A phenylalanine stands out midway along a strip of mostly nonpolar side chains on the helices of the target, protein GrpE from Eubacteriales. The binder that lies against this strip is a helical minibinder of 82 residues.

Target sequence: MLSEGDEVKKELNIQDLLQVMVSMKSDLKTINKNSKKSIMSIESLKEDLHRNSKENFKLKKEIEEKKANEIKIYRKIILILDQIDSFHKFILTLDNEEFSHNLEIMKKVIRKEISEINLVEIKSMGELFNPELHKCIAVEEDQSRESKEIISVIEKGYMFRGRVIRPASVIIAR

Starting binder: SSDLKRLAFQLIDSFNDALDEFKRSFGDDGDDLADEFERAIRRFERAIASADDDGIESLLFRLLSTGFAMILKLVISSDDDD

Predicted starting complex, target first:
């Protein structure tokens, strides 16, 4: 290291020091101004975040209400499907084969149309009992069937978009 | 047969219940379609009331076909803003 005194003398002119101090004061003023701008921006972002959080909660609530309303309508549609099935059974007792056949064709059309809105019948007859899809009403002895095989469907079950709206009510073999 | 008329009126009641539930659930959305559906059901109700045994089977078939087509239109139109 060479003479520190010569480098110090070059740096320590009183006017040079004052100019450095003036430059530092200007830089500090700029930093302070930018810091105030940053604080104001942070406060604005906090307000936006809080408002967005409230909007998010409101939107989630509205979505859940819409889903609940859809289920209410689909339950009404399911009741109409049950009435069609009961009507079909009645027509069979009247021995009107042409009307019964035409009604069976219409039931197929209706099932295709409701499947387009993701409302589908739960497969039950001949299947193994699944408590997520089926409700067991009774158990009957039937050695010709697998244990817990569904042997009768008392009330059809339906799903909407993979969610069970109503489980099928069934009788199973033991 | 009077049993067929009774079943037809039960179907009318069920379609009206579905329409009422739609109005409660979605408010005035789809009002034009809901009004059209209501008018169609009233036409079927009047026709069923005056039908004889031969006419009632055809009316039941048409009520089912029309009623489901209109319910599905209501559901689809209310669900989709796109």
């Amino acid at each position: 290291m060479l003479s520190e005194g010569d480098e110090v003398k070059k740096e320590l002119n009183i006017q040079d020091l004052l100019q450095v101090m003036v430059s530092m004061k200007s830089d500090l003023k700029t930093i302070n101004k930018n810091s105030k701008k940053s604080i104001m921006s942070i406060e604005s972002l906090k307000e936006d975040l809080h408002r967005n959080s409230k909007e998010n909660f409101k939107l989630k609530k509205e979505i859940e209400e819409k889903k609940a309303n859809e289920i209410k309508i689909y339950r009404k549609i399911i009741l109409i499907l049950d009435q069609i099935d009961s009507f079909h059974k009645f027509i069979l007792t009247l021995d009107n084969e042409e009307f019964s056949h035409n009604l069976e064709i219409m039931k197929k059309v209706i099932r295709k149309e409701i499947s387009e809105i993701n409302l589908v019948e739960i497969k039950s007859m001949g299947e193994l009992f699944n408590p997520e899809l089926h409700k067991c009403i009774a158990v009957e002895e039937d050695q010709s069937r697998e244990s817990k095989e569904i042997i009768s469907v008392i009330e059809k079950g339906y799903m909407f978009r993979g969610r069970v709206i109503r489980p099928a009510s069934v009788i199973i073999a033991r | 047969s009077s049993d067929l008329k009774r079943l037809a009126f039960q179907l009318i009641d069920s379609f009206n219940d579905a329409l009422d539930e739609f109005k409660r659930s979605f408010g005035d959305d789809g009002d034009d379609l809901a009004d059209e559906f209501e008018r169609a059901i009233r036409r079927f109700e009047r026709a069923i009331a005056s039908a004889d045994d031969d006419g009632i089977e055809s009316l039941l078939f048409r009520l089912l076909s029309t009623g489901f087509a209109m319910i599905l239109k209501l559901v689809i139109s209310s669900d989709d803003d796109d």

That phenylalanine is the target's F87, and the binder meets it and its neighbours through helices 1 and 3. All structures and binding outcomes here are computational estimates; none has been measured. Each candidate mutates the working design, meaning the best binder so far, and is compared with it.

## Candidate 1: positions 26, 68 and 72

The mutations are F26->Y in helix 1, with F68->H and L72->M in helix 3. Binder F26 rests on target I73, F68 sits among target I80, L81, I84 and I110, and L72 meets target E113 and I117. Introducing them sharply decreases predicted affinity, so the starting binder stays.

The model cannot place this variant reliably, leaving no new contacts to read. A polar histidine among hydrocarbon side chains is a plausible cause, but the other mutations could contribute.

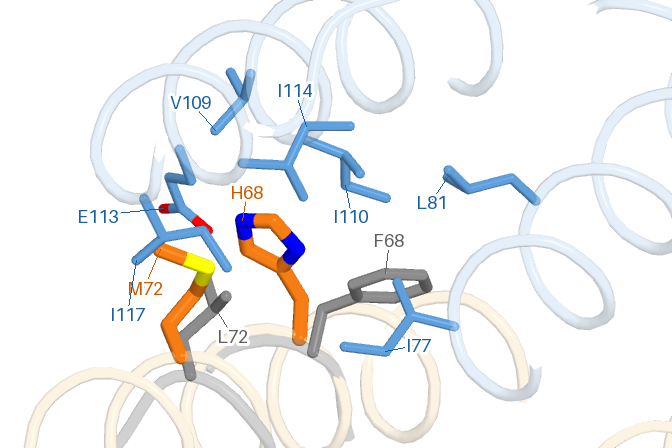
F68->H and L72->M are laid onto the earlier pose near target L81, I110, E113 and I117, with old side chains gray, new ones orange and target residues blue. Dashes in these pictures mark polar contacts in a single prediction; the text follows the consensus of the predictions, so the two can differ.

## Candidate 2: positions 7, 14 and 15

L7->A, S14->I and F15->L all fall in helix 1. Binder L7 touches target F87 and F90, while binder S14 and F15 lie against target I80, the serine also hydrogen-bonding to target Q83. Per the model, the trio probably lowers affinity a great deal, and it is dropped.

No dependable bound structure emerges. Shrinking two nonpolar side chains may leave gaps, while isoleucine adds bulk and cannot make serine's hydrogen bond.

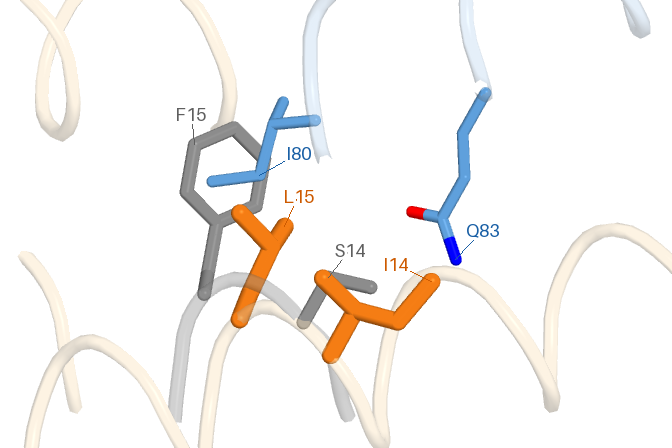
S14->I and F15->L are overlaid on the earlier pose beside target I80 and Q83.

## Candidate 3: positions 21, 64 and 68

E21->I replaces a helix 1 glutamate lying along target K72, I73 and K76. In helix 3, L64->Q replaces a leucine touching target I84 and M106, and F68->L replaces the ring beside target I80, L81, I84 and I110. I'd call this set a heavy loser for predicted binding, and it is discarded.

Binder I21 keeps the same neighbours. Binder Q64 adds target F87 and a hydrogen bond to target H88, but L68 retains only target I110, and binder E57 loses its hydrogen bond to target N96. Thinner packing at 68 and a polar amide in oily surroundings probably outweigh the gains.

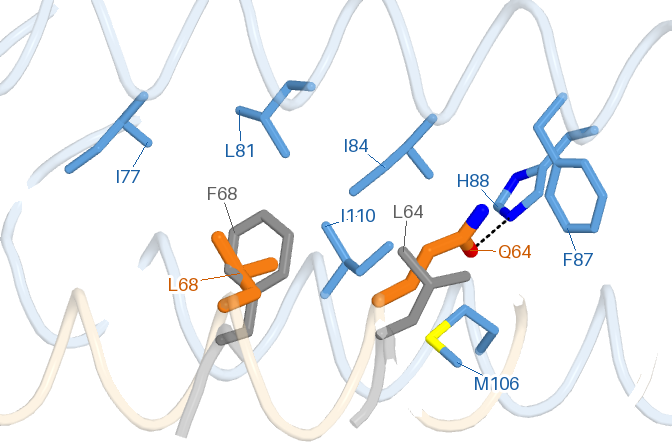
F68->L and L64->Q appear with target I84, F87, H88, M106 and I110.

## Candidate 4: position 68

F68->N alone swaps the ring among target I80, L81, I84 and I110 for a small amide. Introducing it greatly decreases the binder's computed affinity, so phenylalanine stays.

There is no trustworthy pose, but here the loss belongs to one position. Asparagine probably fills too little space and gives up water without finding hydrogen-bond partners.

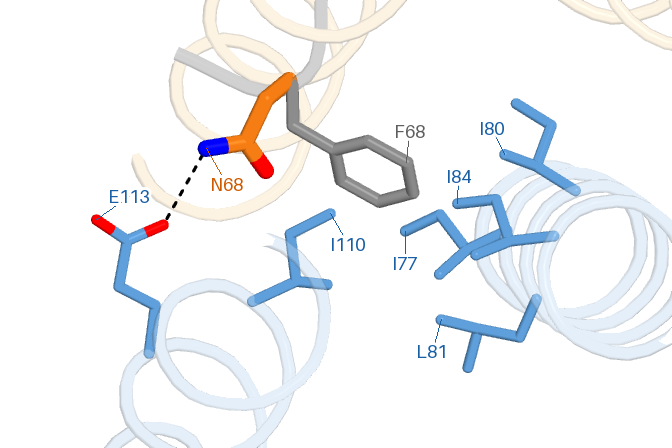
F68->N is shown among target I80, L81, I84 and I110.

## Candidate 5: positions 3, 54 and 60

D3->R changes a helix 1 residue touching target F90. In helix 3, D54->E changes one with no lasting target contact, and L60->I one that leans on target F87. Per the model, these mutations probably boost affinity, and all three enter the working design.

Binder R3 still meets target F90, I60 still meets target F87, and binder E54 remains without a steady partner. The contacts do not explain the gain.

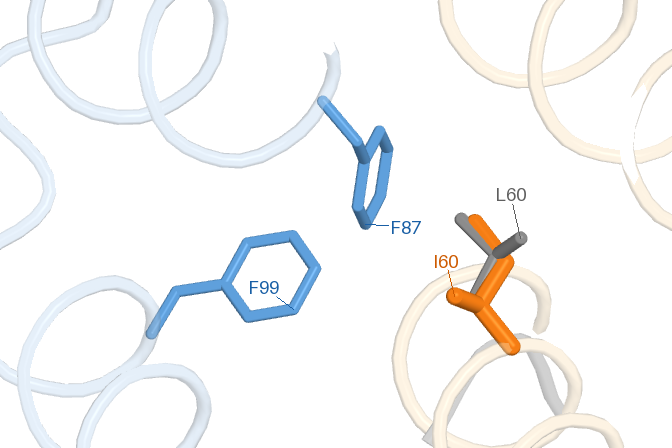
L60->I is shown near target F87 and F99.

## Candidate 6: positions 21, 68 and 82

This candidate combines E21->S, F68->V and D82->W. Binder E21 lies along target K72, I73 and K76, F68 occupies the patch around target I84, and the binder's terminal D82 forms a salt bridge with target K66. I'd call the combination a big loser for modelled binding, and the working design stands.

The complex is too uncertain to inspect. Valine is nonpolar but probably too short to replace the ring, and removing two acids near target lysines may add to the cost.

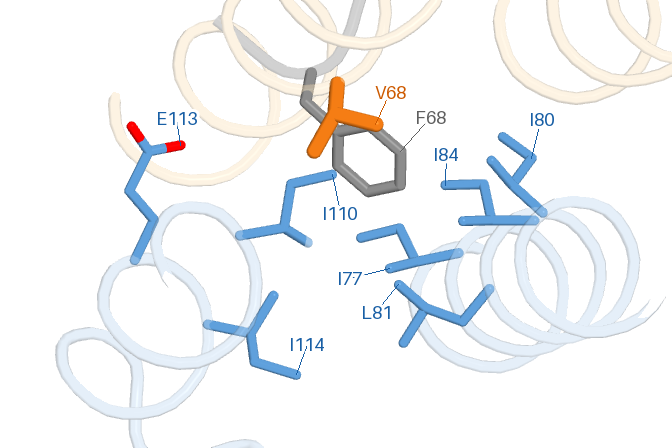
F68->V appears among target I80, L81, I84, I110 and I114.

## Candidate 7: position 57

E57->I replaces a helix 3 glutamate that hydrogen-bonds to target N96 and rests against target F99. Introducing it increases predicted affinity, and it is carried forward.

Isoleucine gives up the hydrogen bond and keeps target F99. Elsewhere, binder L11, F61 and F68 gain target Q83, F87 and I114 respectively, while binder L4 and L7 leave target F87 and binder F61 leaves target F99. The likely lesson is that this aromatic surface suits a hydrocarbon neighbour better than a charged one, even at the price of a hydrogen bond.

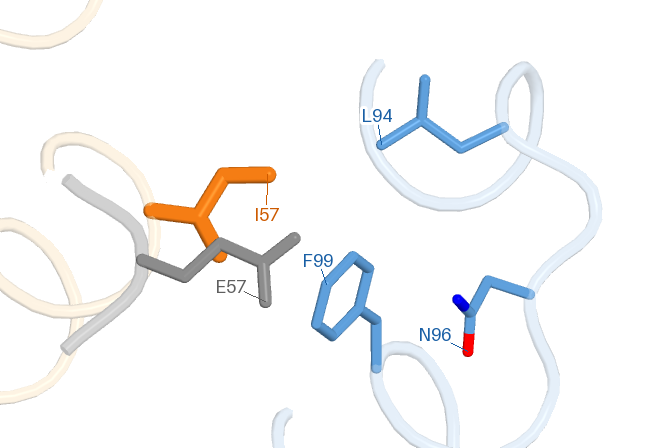
E57->I is shown with target L94, N96 and F99.

## Candidate 8: positions 3, 22, 61 and 68

The mutations are R3->K, F22->L, F61->L and F68->L. In helix 1, binder R3 touches target F90 and F22 touches target I73. In helix 3, F61 spans target F87, N102, L103 and M106, and F68 reaches target I80, L81, I84, I110 and I114. Per the model, affinity probably falls steeply, so none is kept.

Binder K3 and L22 hold their partners, but L61 keeps only target L103, and L68 only target I110. Other contacts shuffle, with binder S25 losing target N69. Replacing the broad helix 3 rings with leucines probably strips away too much packing, though their separate costs are unknown.

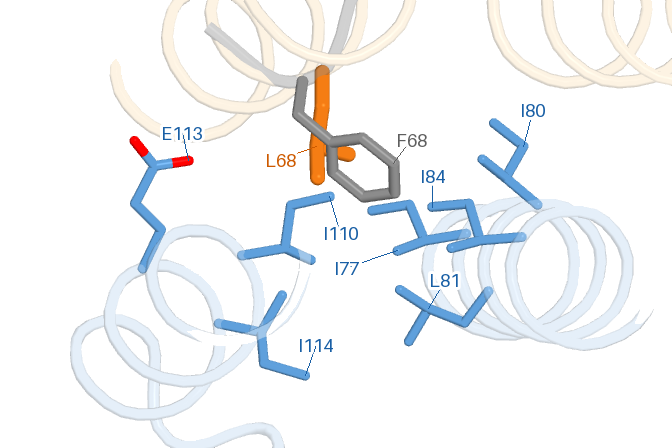
F68->L is drawn with target I80, L81, I84, I110 and I114.

## Candidate 9: position 69

A69->D puts an acid on helix 3 where alanine only grazes target E113. I'd call it neutral for predicted binding, and alanine stays.

The aspartate sits near the negative charge of target E113. Water may screen the repulsion at this edge of the interface.

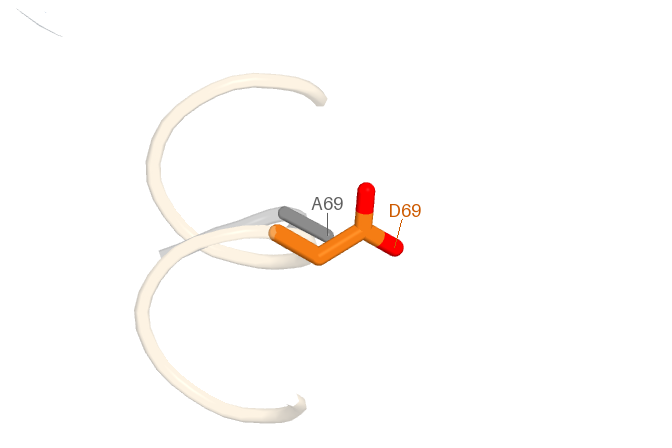
A69->D is shown with no target residue close enough to draw.

## Candidate 10: positions 4, 25, 64 and 68

Here L4->P and S25->Q in helix 1 join L64->I and F68->M. Binder L4 touches target F90, and S25 meets target N69 with a backbone hydrogen bond. Binder L64 lies on target I84 and M106, and F68 fills the patch around target I84 and I110. Introducing all four increases computed affinity, and they join the working design.

Binder P4 keeps target F90. Binder Q25 hydrogen-bonds to the backbone of target N69 and reaches target I73, while I64 adds target F87. Binder M68 touches only target I84 and I110, and binder V75 and D82 lose target Y74 and K66 respectively.

Long, flexible and nonpolar, methionine may stand in for the ring where the branched leucine and valine seem not to. It could also be a cost that the other mutations repay.

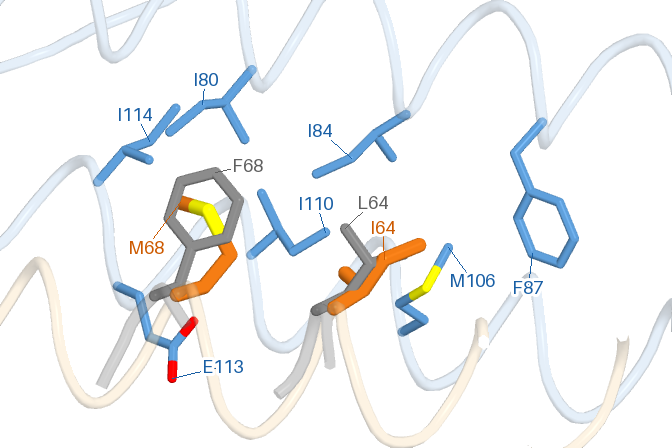
F68->M and L64->I appear with target I84, F87, M106 and I110.

## Candidate 11: positions 3, 15, 17 and 61

R3->E, F15->Y and D17->S alter helix 1 residues that respectively touch target F90, touch target I80 and brush target K76. F61->W enlarges the ring among target F87, F99, N102, L103 and M106. Per the model, the set probably does little to affinity, and it is not adopted.

Binder E3 and Y15 keep their partners, S17 hydrogen-bonds to target K76, and W61 trades target F99 for target I91. A few contacts also return elsewhere. Keeping the rings aromatic may preserve the packing, although gains and losses could be cancelling.

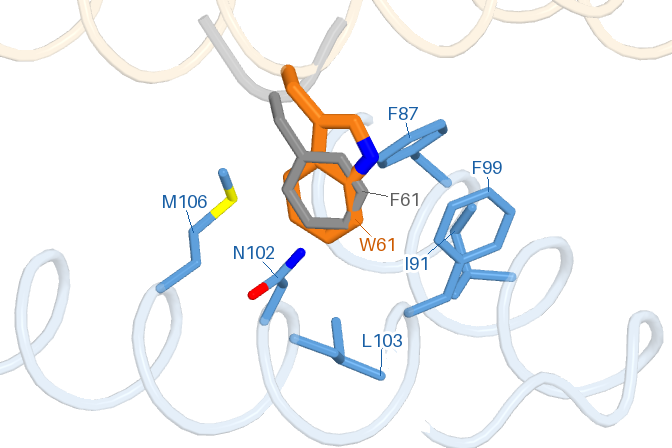
F61->W is shown among target F87, I91, F99, N102, L103 and M106.

## Candidate 12: position 57

I57->V trims a carbon from the binder side chain that now touches target F90 and F99. I'd call this neutral for modelled binding, so isoleucine remains.

Valine loses target F90 but holds target F99, suggesting that a small nonpolar contact with the latter is enough.

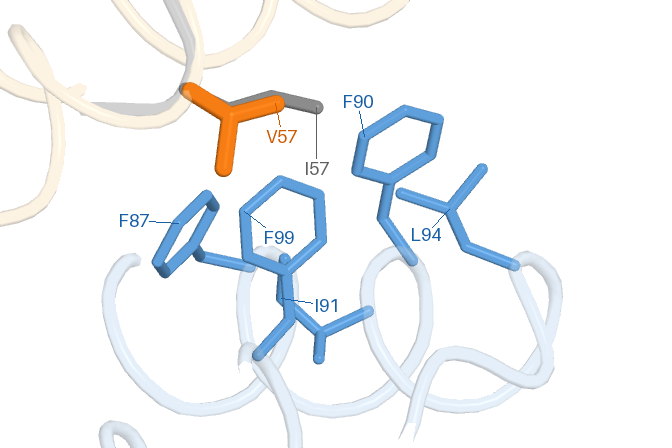
I57->V appears near target F90, I91, L94 and F99.

## Candidate 13: positions 4, 21, 24 and 68

The mutations are P4->Y, E21->W, R24->E and M68->K. In helix 1, binder P4 touches target F90, E21 lies along target K72, I73 and K76, and R24 sits near the similarly charged target K72. Binder M68 meets target I84 and I110. Introducing the set decreases expected affinity drastically, and it is rejected.

The model finds no convincing arrangement. Lysine resembles methionine in length, but burying its charge among isoleucines is probably costly. The bulky new rings may also interfere.

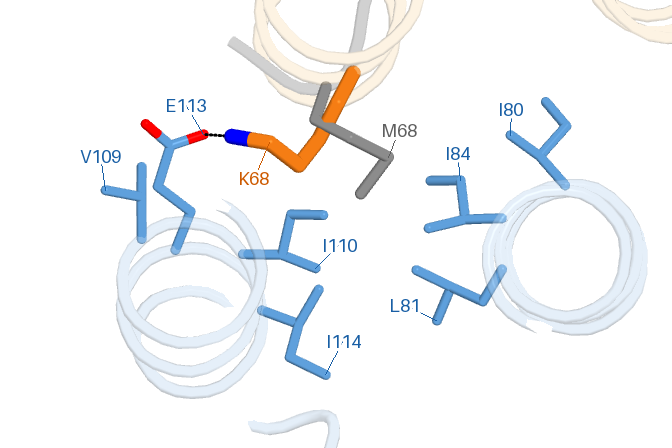
M68->K is drawn among target I80, L81, I84 and I110.

## Candidate 14: positions 14, 58 and 76

S14->A removes a hydroxyl beside target I80. In helix 3, S58->P changes a residue without a steady target partner, and I76->K one that just skims target I117. Per the model, affinity probably stays about level, and the working design is retained.

Binder A14 still touches target I80, binder P58 has no lasting contact, and the new lysine forms a salt bridge with target E116. Such a bridge may earn little when water competes for both charges.

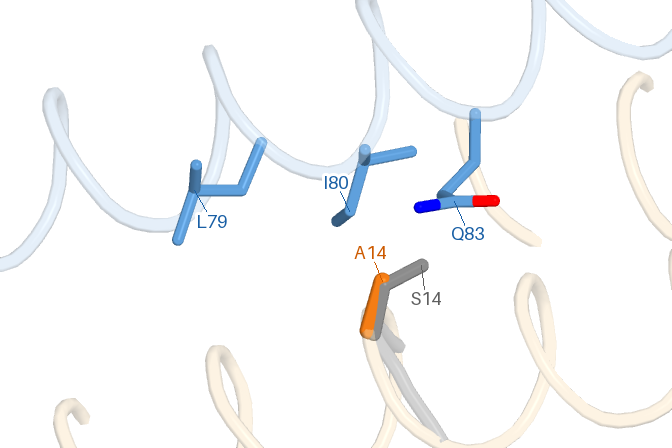
S14->A is shown beside target L79, I80 and Q83.

## Candidate 15: positions 58, 69 and 76

S58->P and I76->K return, now with A69->G. Binder S58 has no stable contact, while binder A69 and I76 lightly brush target E113 and I117 respectively. I'd call this group neutral for predicted binding, and it is left out.

The lysine again pairs with target E116 and also rests on target I117, while neither proline nor glycine engages the target steadily. These positions seem peripheral enough to tolerate change.

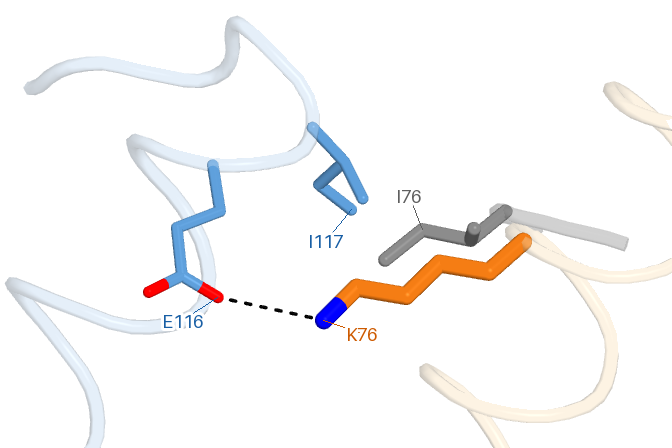
I76->K appears with target E116 and I117.

## The resulting design and the target's preferences

The best design overall is candidate 10, predicted to bind far better than the start. It carries D3->R, L4->P, S25->Q, D54->E, E57->I, L60->I, L64->I and F68->M.

Final binder: SSRPKRLAFQLIDSFNDALDEFKRQFGDDGDDLADEFERAIRRFERAIASADDEGIISLIFRLISTGMAMILKLVISSDDDD

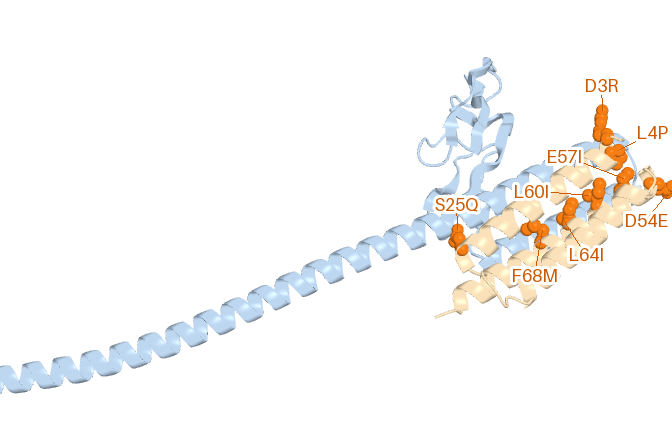
The final complex shows the target in pale blue and the binder in pale orange, with side chains that differ from the start as orange spheres.

The predictions favor a continuous nonpolar face on binder helix 3. That means isoleucine or valine at 57 against target F99, aliphatic side chains at 60 and 64 around target F87, and probably an aromatic ring at 61 beside target L103 and M106. At binder position 68, facing target I84 and I110, they favor phenylalanine or, alongside its companion mutations, methionine.

Binder helix 1 completes the interface. Positions 3, 4 and 7 cover target F90, a small residue at 14 and a ring at 15 meet target I80, and E21 and Q25 lie toward target K72 and N69. These preferences are less certain because the positions change only in groups.

The main thing to avoid is a polar, charged, or shorter branched side chain at binder position 68. Every candidate with one fares far worse in the predictions, although only asparagine is tested alone. Charge changes at the rim, at binder positions 69 and 76, appear to matter little compared with keeping the target's nonpolar strip covered.